# Fitting a minibinder to an ester cyclase

A tyrosine stands out on one strand of the ester cyclase from Chroococcaceae, offering both an aromatic ring and a hydroxyl that can form hydrogen bonds. Much of the remaining site on this target is nonpolar and rich in methionine.

Target sequence: MSLEQNKSIVLQAYEAFDRGDIETGKALIASDITGCVMGSYTLKGADAFFEYALKMRDAFPDGRHTFEDAIAEDDKVVTRGMFSGTHLAEIMGVPPTGKQVTFSVVHIDRVVNGQVVEHWGQADVMALMQQLGIVNSPALRAS

Starting binder, a helical protein of 80 residues: SGGASAEDFLVAEVFIEYADKTKSINAFEFAVDFMDNHGMLDEEEKKELEELLEKAKKNPEGKDELAEKLKKILEKRMKQ

This is the structural model for those sequences.
């Protein structure tokens, strides 16, 4: 598939995630997808990724990815931007705060035959924790 | 063990302090999970923390013990 087709597949997957469209998401990711979220949390199989996605949807029902860059090379797509939402259910051991959050995200997705077969995701967890109020103001500027 | 970045250690420290401040079992569980998933725990430490988590669910003194153990493990890993 072309680089533009690969970018489209990945961007459609994030749009389905954002609107809670599990059925469309299942068509766009391979059943045996592998990878990680938050840098190191290994997930195997589409069911594990959907469980993670549903947890994120519960915590941030208005959650939305806004990408600044989408770059395709070979069979991989890099997306870089922000995730934003309102914290309305428990996540990371933190009960709902009602706070609006916006934090940086970056992903690498490998696409084969129109499906995501591998996903690596990283998020600015420190910024998220600061915005949720569980950090006593670090002295350092967030970047 | 121990493939964690400097940022991972900072995040772990924040979650440990949050759990200790709030005495929240859910926050302690997340702190343990975070350290485990970032390679900060060996098998003996995992087992010990599981036992301390169960103790902490039953009694407030267990929460202080769990917080102290988590801080000690984190300090040990930061010095490696």
């Amino acid at each position: 598939m072309s680089l533009e087709q690969n970018k489209s597949i990945v961007l459609q997957a994030y749009e389905a995630f954002d609107r809670g469209d599990i059925e469309t998401g299942k068509a766009l990711i391979a059943s045996d997808i592998t990878g990680c979220v938050m840098g190191s949390y290994t997930l195997k199989g589409a069911d594990a990724f959907f469980e993670y996605a549903l947890k994120m949807r519960d915590a941030f029902p208005d959650g939305r990815h806004t990408f600044e860059d989408a770059i395709a090379e070979d069979d991989k797509v890099v997306t870089r931007g922000m995730f934003s939402g309102t914290h309305l259910a428990e996540i990371m051991g933190v009960p709902p705060t009602g706070k609006q959050v916006t934090f940086s995200v970056v992903h690498i997705d490998r696409v084969v035959n129109g499906q995501v077969v591998e996903h690596w995701g990283q998020a600015d967890v420190m910024a998220l924790m600061q915005q949720l109020g569980i950090v006593n103001s670090p002295a350092l500027r967030a970047s | 063990s121990g493939g964690a970045s400097a940022e991972d250690f900072l995040v772990a420290e924040v979650f440990i302090e949050y759990a200790d401040k709030t005495k929240s079992i859910n926050a302690f569980e997340f702190a343990v999970d975070f350290m485990d998933n970032h390679g900060m725990l060996d098998e003996e430490e995992k087992k010990e923390l599981e036992e301390l988590l169960e103790k902490a669910k039953k009694n407030p003194e267990g929460k202080d013990e769990l917080a102290e153990k988590l801080k000690k493990i984190l300090e040990k890993r930061m010095k490696q």

Every structure and outcome here reflects a computer prediction of the interface, not a laboratory measurement. Mutations are always in the binder, and each mutant is built from and compared with the baseline, the best design so far.

## Val11Leu + Asn37Lys

Binder Val11, on helix 1, rests against target Met129, while Asn37, on helix 2, meets target Tyr41. What happens when both side chains lengthen?

Result: Predicted binding is essentially unchanged, and the starting design remains the baseline. Leu11 shifts to target Val125 and Met126, and Lys37 stays against Tyr41. Elsewhere, gains such as a hydrogen bond from binder His38 to target Ser40 may offset contacts lost by binder Val14 and Phe15.

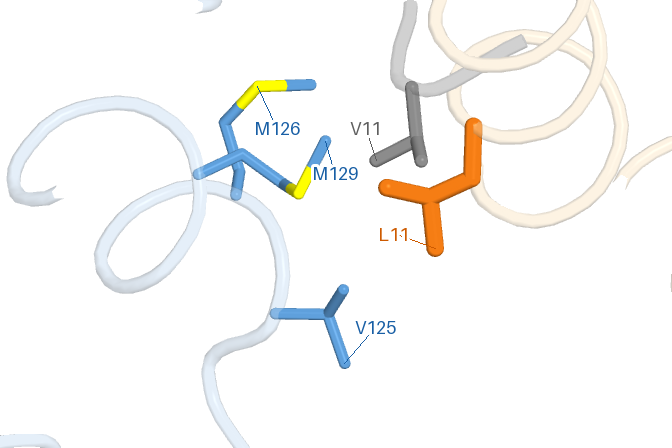
Val11Leu beside target Val125, Met126 and Met129, with the old side chain gray, the new one orange and target residues blue. These views use one predicted model apiece and draw its polar contacts as dashes; the text follows the consensus of the predictions, so the two can differ.

## Val11Met + Tyr18Val + Asp33Trp

Val11 touches target Met129, Tyr18 on helix 1 covers target Val94 and Ile134, and Asp33 on helix 2 grazes target Tyr41. How does redistributing their bulk play out?

Result: The mutant is expected to reduce affinity greatly, and it cannot be placed reliably on the target. Valine may be too short to replace the tyrosine ring, though either other mutation could contribute.

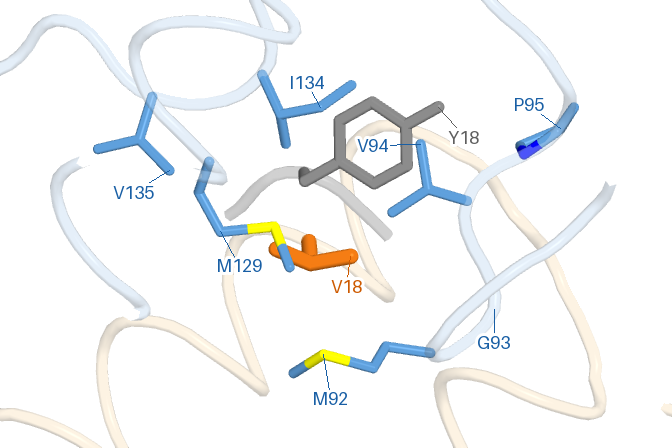
Tyr18Val with target residues including Val94, Pro95 and Ile134.

## Glu7Val + Asp33Glu

Glu7, on helix 1, sits near another negative charge, target Asp124, and Asp33 brushes target Tyr41. What comes of removing one acid and lengthening the other?

Result: Predicted binding is reduced. The binder's position becomes uncertain, so contacts cannot explain the loss. Any relief from charge repulsion is apparently outweighed.

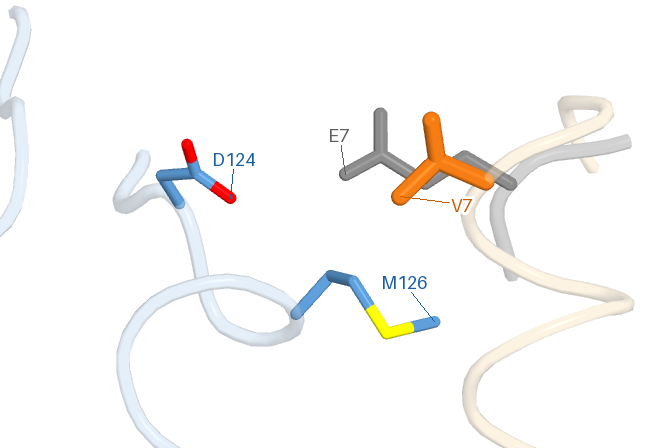
Glu7Val near target Asp124 and Met126.

## Ala4Pro + Leu10Glu + Val11Leu

Ala4 lies in a loop with no lasting target contact. On helix 1, Leu10 skims target Met126 and Val11 meets target Met129. What do a proline, an acid and a longer nonpolar side chain do here?

Result: Predicted binding is greatly improved, and all three mutations enter the baseline. Leu11 again reaches target Val125 and Met126, Glu10 lightly touches target Met126 and Leu140, and Pro4 has no steady partner. Binder Val14 and Phe15 lose target Met129 and Ile134, respectively.

Leucine suits this greasy helix, yet it made the same contacts alongside Asn37Lys without a net gain. Lysine may have masked a benefit, or proline and glutamate may favor the start of helix 1. The contacts do not settle which.

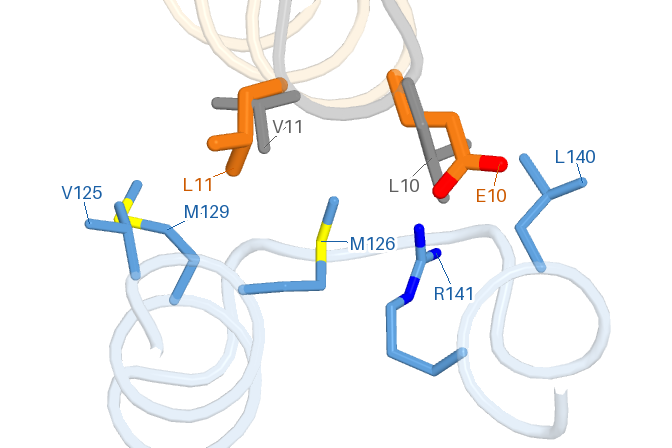
Val11Leu and Leu10Glu with target Val125, Met126, Met129, Leu140 and Arg141.

## Phe15Leu + Glu17Tyr + Tyr18Leu

On helix 1, Phe15 lies against target Met92 and Met129, Tyr18 against target Val94 and Ile134, and Glu17 has no regular partner. Can leucines replace both rings while position 17 gains one?

Result: Expected affinity falls sharply, with no dependable bound arrangement. Leucine is also nonpolar, so the size and flat shape of the original rings may matter.

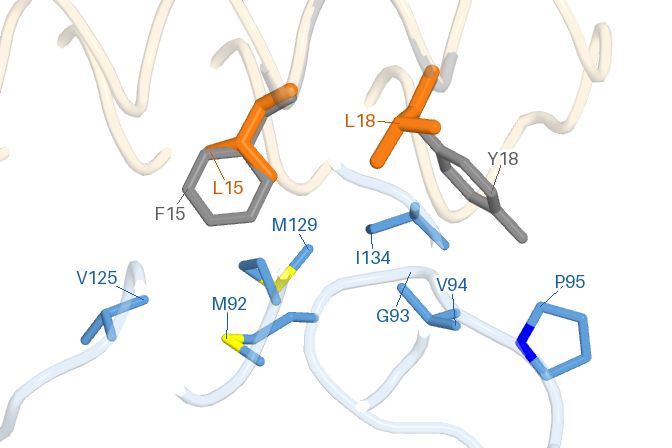
Tyr18Leu and Phe15Leu overlaid on the baseline pose, near target Met92, Val94, Met129 and Ile134.

## Tyr18Phe + Asp33Glu

Tyr18 contacts target Val94 and Ile134, and in this baseline Asp33 leans on target Tyr41 and hydrogen-bonds to it. Do two conservative mutations make a difference?

Result: They are expected to reduce affinity. Phe18 keeps both partners and adds target Pro95, while Glu33 still touches Tyr41 but loses the hydrogen bond. Aspartate's shorter reach may position the acid better, although the missing hydroxyl at position 18 could also count.

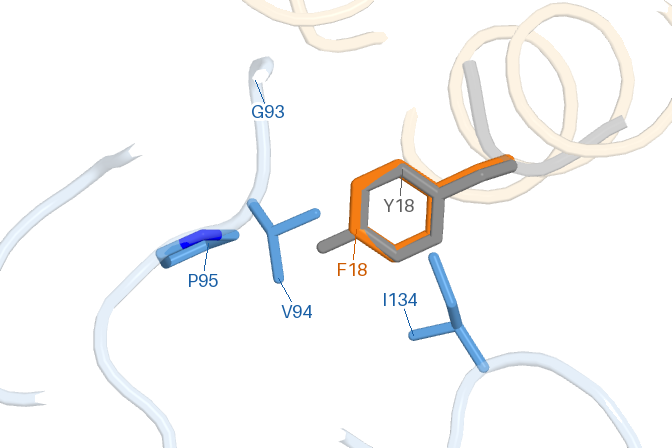
Tyr18Phe beside target Gly93, Val94, Pro95 and Ile134.

## Gly2Asn + Glu7Tyr + Gly62Tyr

Glu7 still faces target Asp124, while Gly2 in a loop and Gly62 on helix 4 make no consistent target contact. What if all three become neutral, polar residues?

Result: Predicted binding stays about level, so the baseline stands. Tyr7 hydrogen-bonds to target Asp124 and the backbone of Met126, and also rests against that methionine. Binder His38 gains contact with target Tyr41. These attractive contacts leave the lack of improvement unexplained.

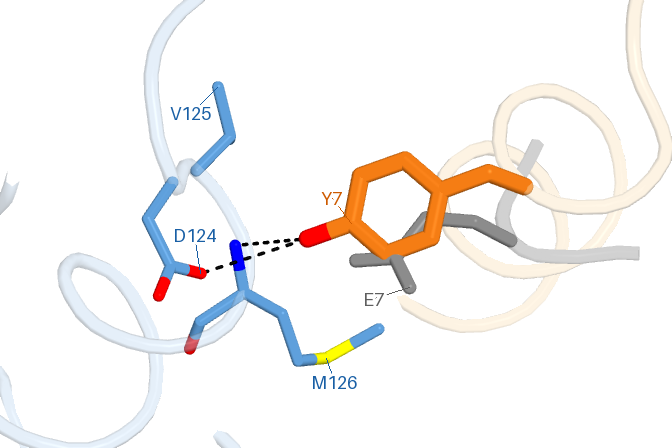
Glu7Tyr with target Asp124, Val125 and Met126.

## Tyr18Ile + Phe30Leu + Asn37Gln

Tyr18 covers target Val94 and Ile134, Phe30 on helix 2 presses against target Met92, and Asn37 meets target Tyr41. How do two branched side chains and a longer amide fare?

Result: Predicted binding is greatly reduced, and the docking is unreliable. Aromatic rings pair well with methionine and cover broad nonpolar surfaces, so removing two is a plausible cause.

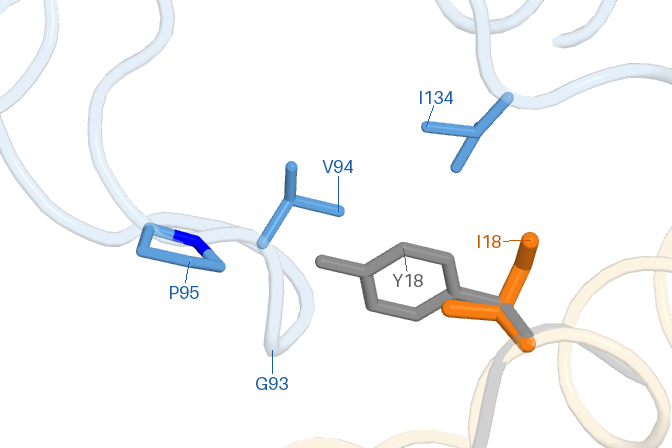
Tyr18Ile overlaid on the baseline pose, beside target Val94, Pro95 and Ile134.

## Val14Lys + Ala27Trp + Phe30Val

Val14 on helix 1 touches target Met126 and Val135. On helix 2, Ala27 sits against target Gly93 and Phe30 against target Met92. What follows from adding a charge and moving the bulk?

Result: A large loss of affinity is predicted, and no clear binding mode emerges. Lysine may bring charge into a nonpolar patch, tryptophan may crowd the target loop, and valine may fall short of Met92.

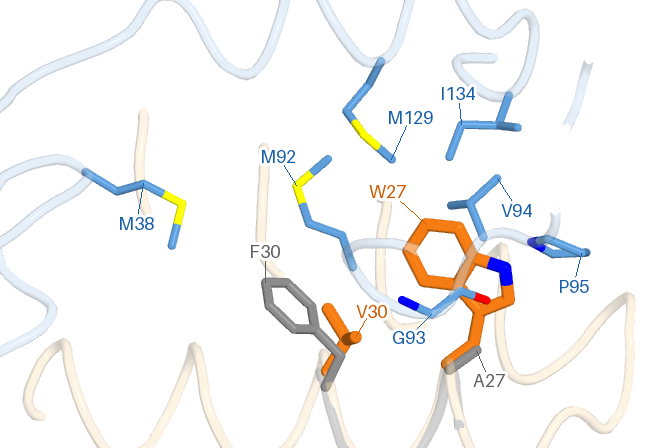
Phe30Val and Ala27Trp overlaid on the baseline pose, near target Met38, Met92 and Gly93.

## Asn26Val + Asp33Leu

Asn26, on helix 2, grazes target Glu90 and Gly93, and Asp33 hydrogen-bonds to target Tyr41. Would nonpolar side chains of similar size suit these spots?

Result: The pair is expected to reduce affinity greatly. Val26 lies against Glu90 and Leu33 against Tyr41, but neither side chain can form a hydrogen bond. Covering polar target groups without offering them a partner is probably costly.

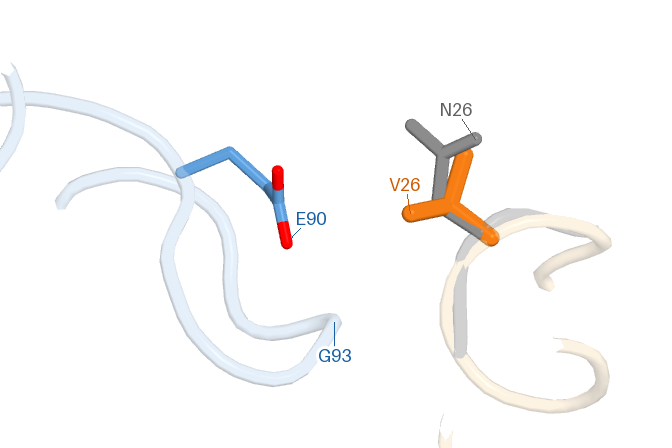
Asn26Val beside target Glu90 and Gly93.

## Leu11Trp + Asn26Arg + Ala27Gln

Leu11 nestles against target Val125 and Met126, Asn26 skims target Glu90 and Gly93, and Ala27 abuts that same glycine. What happens when all three grow?

Result: Predicted binding drops steeply, leaving the binder's placement in doubt. Arginine could in principle pair with Glu90, but crowding at any of these positions may dominate.

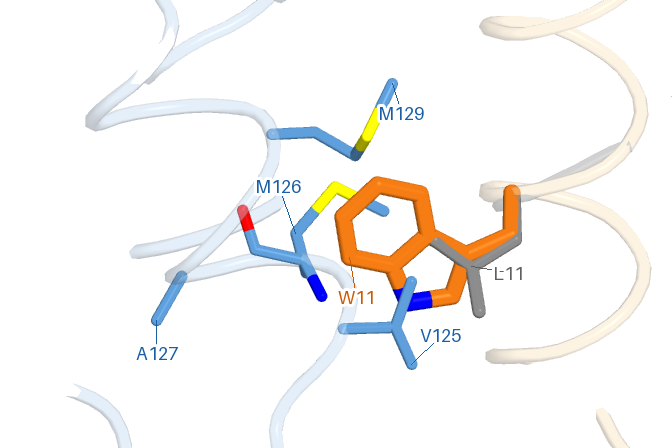
Leu11Trp overlaid on the baseline pose, with target Val125, Met126, Ala127 and Met129.

## His38Thr + Gly62Tyr

His38, on helix 2, touches target Ser40, while Gly62 has no stable target contact. What is the effect of shrinking the first and enlarging the second?

Result: This mutant is expected to enhance affinity and becomes the baseline. Thr38 contacts both target Ser40 and Tyr41, while Tyr62 finds no steady partner. Binder Asp8 and Asn37 gain hydrogen bonds to target Ser40 and Tyr41, respectively, and binder Phe34 meets target Met38. Binder Glu7 is no longer close to target Asp124.

The smaller threonine may let helix 2 settle against the target strand. It is not tested alone, however, so an indirect role for Tyr62 remains possible.

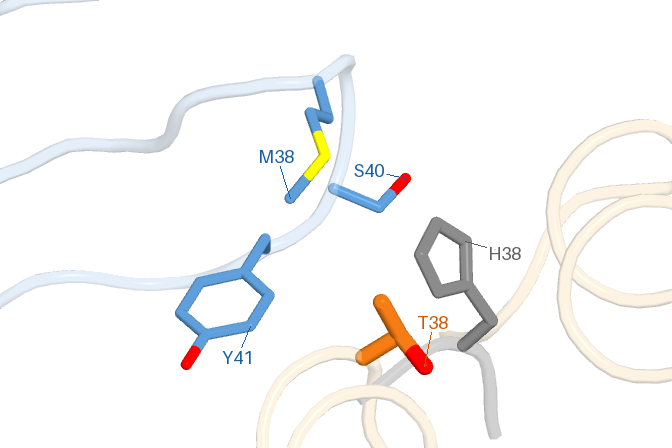
His38Thr with target Met38, Ser40 and Tyr41.

## Tyr18Val + Ala27Ile + Phe30Tyr

Tyr18 spans target Val94 and Ile134, Ala27 now only brushes target Gly93, and Phe30 rests on target Met92. How does the target respond when the first shrinks and the others grow?

Result: Modelled binding is far weaker, with no trustworthy fit. Tyr18Val again accompanies a loss, consistent with a need for the ring, though added bulk beside the target loop may share the blame.

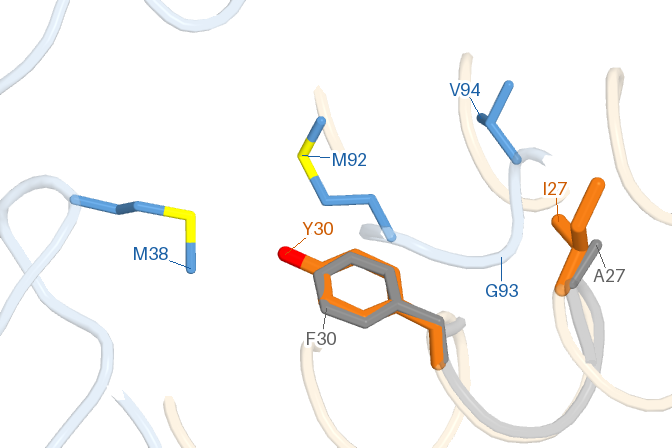
Phe30Tyr and Ala27Ile overlaid on the baseline pose, near target Met38, Met92, Gly93 and Val94.

## Glu7Gln + Asn26Tyr + Phe34Val

Glu7 lightly touches target Gln122 and Ala123, Asn26 grazes target Glu90 and Gly93, and Phe34 on helix 2 meets target Met38. What if the acid is neutralized and a ring moves from position 34 to 26?

Result: Predicted binding is greatly reduced. Gln7 hydrogen-bonds to Gln122, but Tyr26 only skims Gly93 and Val34 loses Met38. Target Tyr41 also loses its hydrogen bond with binder Asn37 and its contact with binder Thr38, suggesting that Phe34 may help seat this stretch of helix.

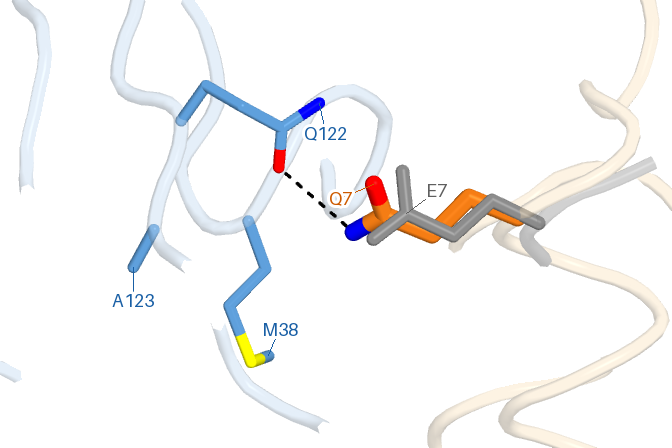
Glu7Gln with target Met38, Gln122 and Ala123.

## Gly2Asn + Glu7Tyr + Glu61Lys

Glu7 brushes target Gln122 and Ala123, while neither Gly2 nor Glu61, on helix 4, regularly meets the target. How does tyrosine at position 7 behave with these companions?

Result: Expected affinity hardly moves, and the mutations are not kept. Tyr7 now hydrogen-bonds to the backbone of target Ala123 and Val125. Again its bonds bring no net gain, perhaps because they merely replace bonds to water.

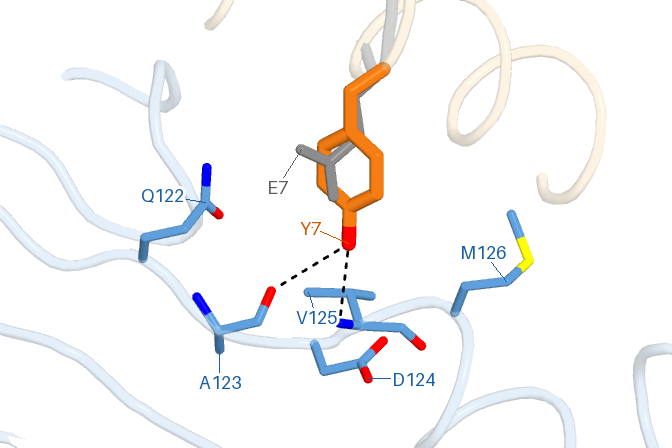
Glu7Tyr beside target Gln122 through Met126.

## Leu11Tyr + Asp33Met + Asn37Val

Leu11 contacts target Val125. Asp33 and Asn37 both hydrogen-bond to target Tyr41, and Asn37 also forms a backbone-to-backbone hydrogen bond with target Thr42. What happens with a ring at the first position and nonpolar groups at the others?

Result: Affinity is expected to fall greatly, and the complex is poorly defined. Methionine and valine cannot reproduce the side-chain bonds to Tyr41, which may explain the loss, and tyrosine may be too large for position 11.

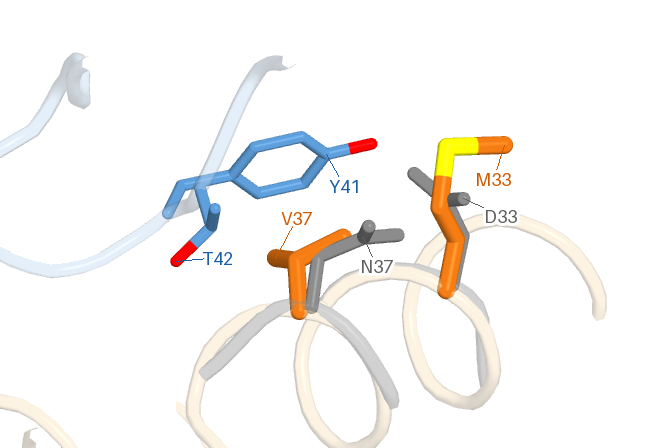
Asn37Val and Asp33Met overlaid on the baseline pose, beside target Tyr41 and Thr42.

## Tyr18Asn + Phe30Ser + Thr38Leu

Tyr18 covers target Val94 and Ile134, Phe30 meets target Met92, and Thr38 touches target Ser40 and Tyr41. What comes of swapping the rings for small polar groups and the threonine for leucine?

Result: Predicted binding is much reduced, and no convincing orientation appears. Lost nonpolar coverage of the target loops is a likely reason, and leucine may also fit poorly against the strand.

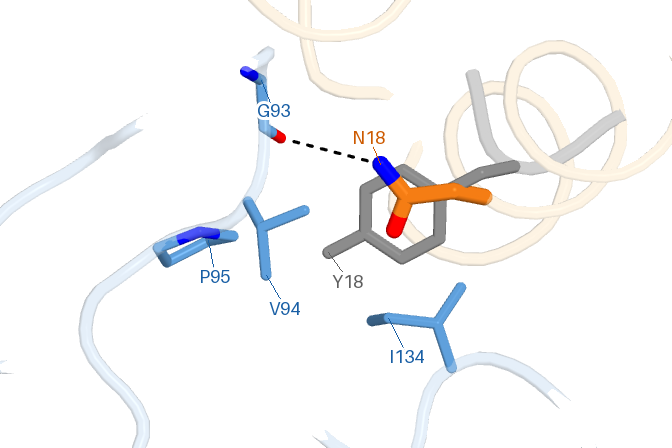
Tyr18Asn with target Gly93, Val94, Pro95 and Ile134.

## Ala4Pro + Leu10Glu + Val11Leu + His38Thr + Gly62Tyr

The best design overall carries these five mutations. Its interface is modelled with confidence, and its predicted binding is greatly improved over the start.

Final sequence: SGGPSAEDFELAEVFIEYADKTKSINAFEFAVDFMDNTGMLDEEEKKELEELLEKAKKNPEYKDELAEKLKKILEKRMKQ

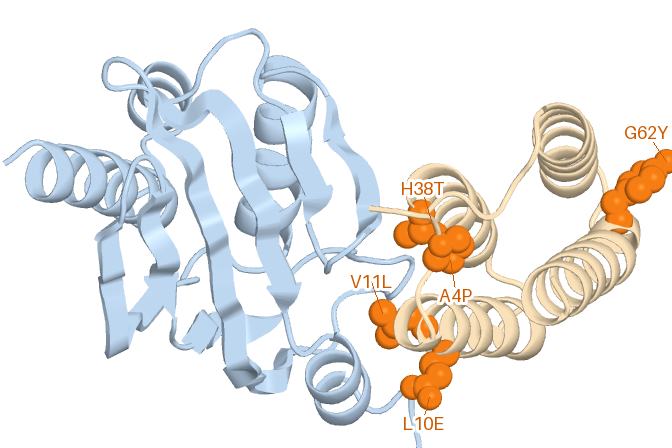
The final complex, with the target pale blue, the binder pale orange and side chains that differ from the start as orange spheres.

What does this target want from a binder? Against its nonpolar helix and loops, the predictions favor medium aliphatic side chains, with Leu11 on target Val125 and Val14 on target Met126 and Val135. They also favor aromatic rings: Phe15 on target Met92 and Met129, Tyr18 on target Val94 and Ile134, Phe30 on target Met92, and Phe34 on target Met38.

Along the strand, they favor compact polar residues. Binder Asp33 and Asn37 hydrogen-bond to target Tyr41, binder Asp8 bonds to target Ser40, and binder Thr38 fits against both target residues.

Because every mutant combines mutations, rules for single positions remain inferences. With that caution, the predictions argue against shrinking the rings, making position 33 nonpolar, charging position 14, or placing large rings at 11 or bulk at 27. Extra hydrogen bonds from position 7 bring no evident gain in predicted affinity, so the priority is to keep the nonpolar patch covered and target Tyr41 supplied with polar partners.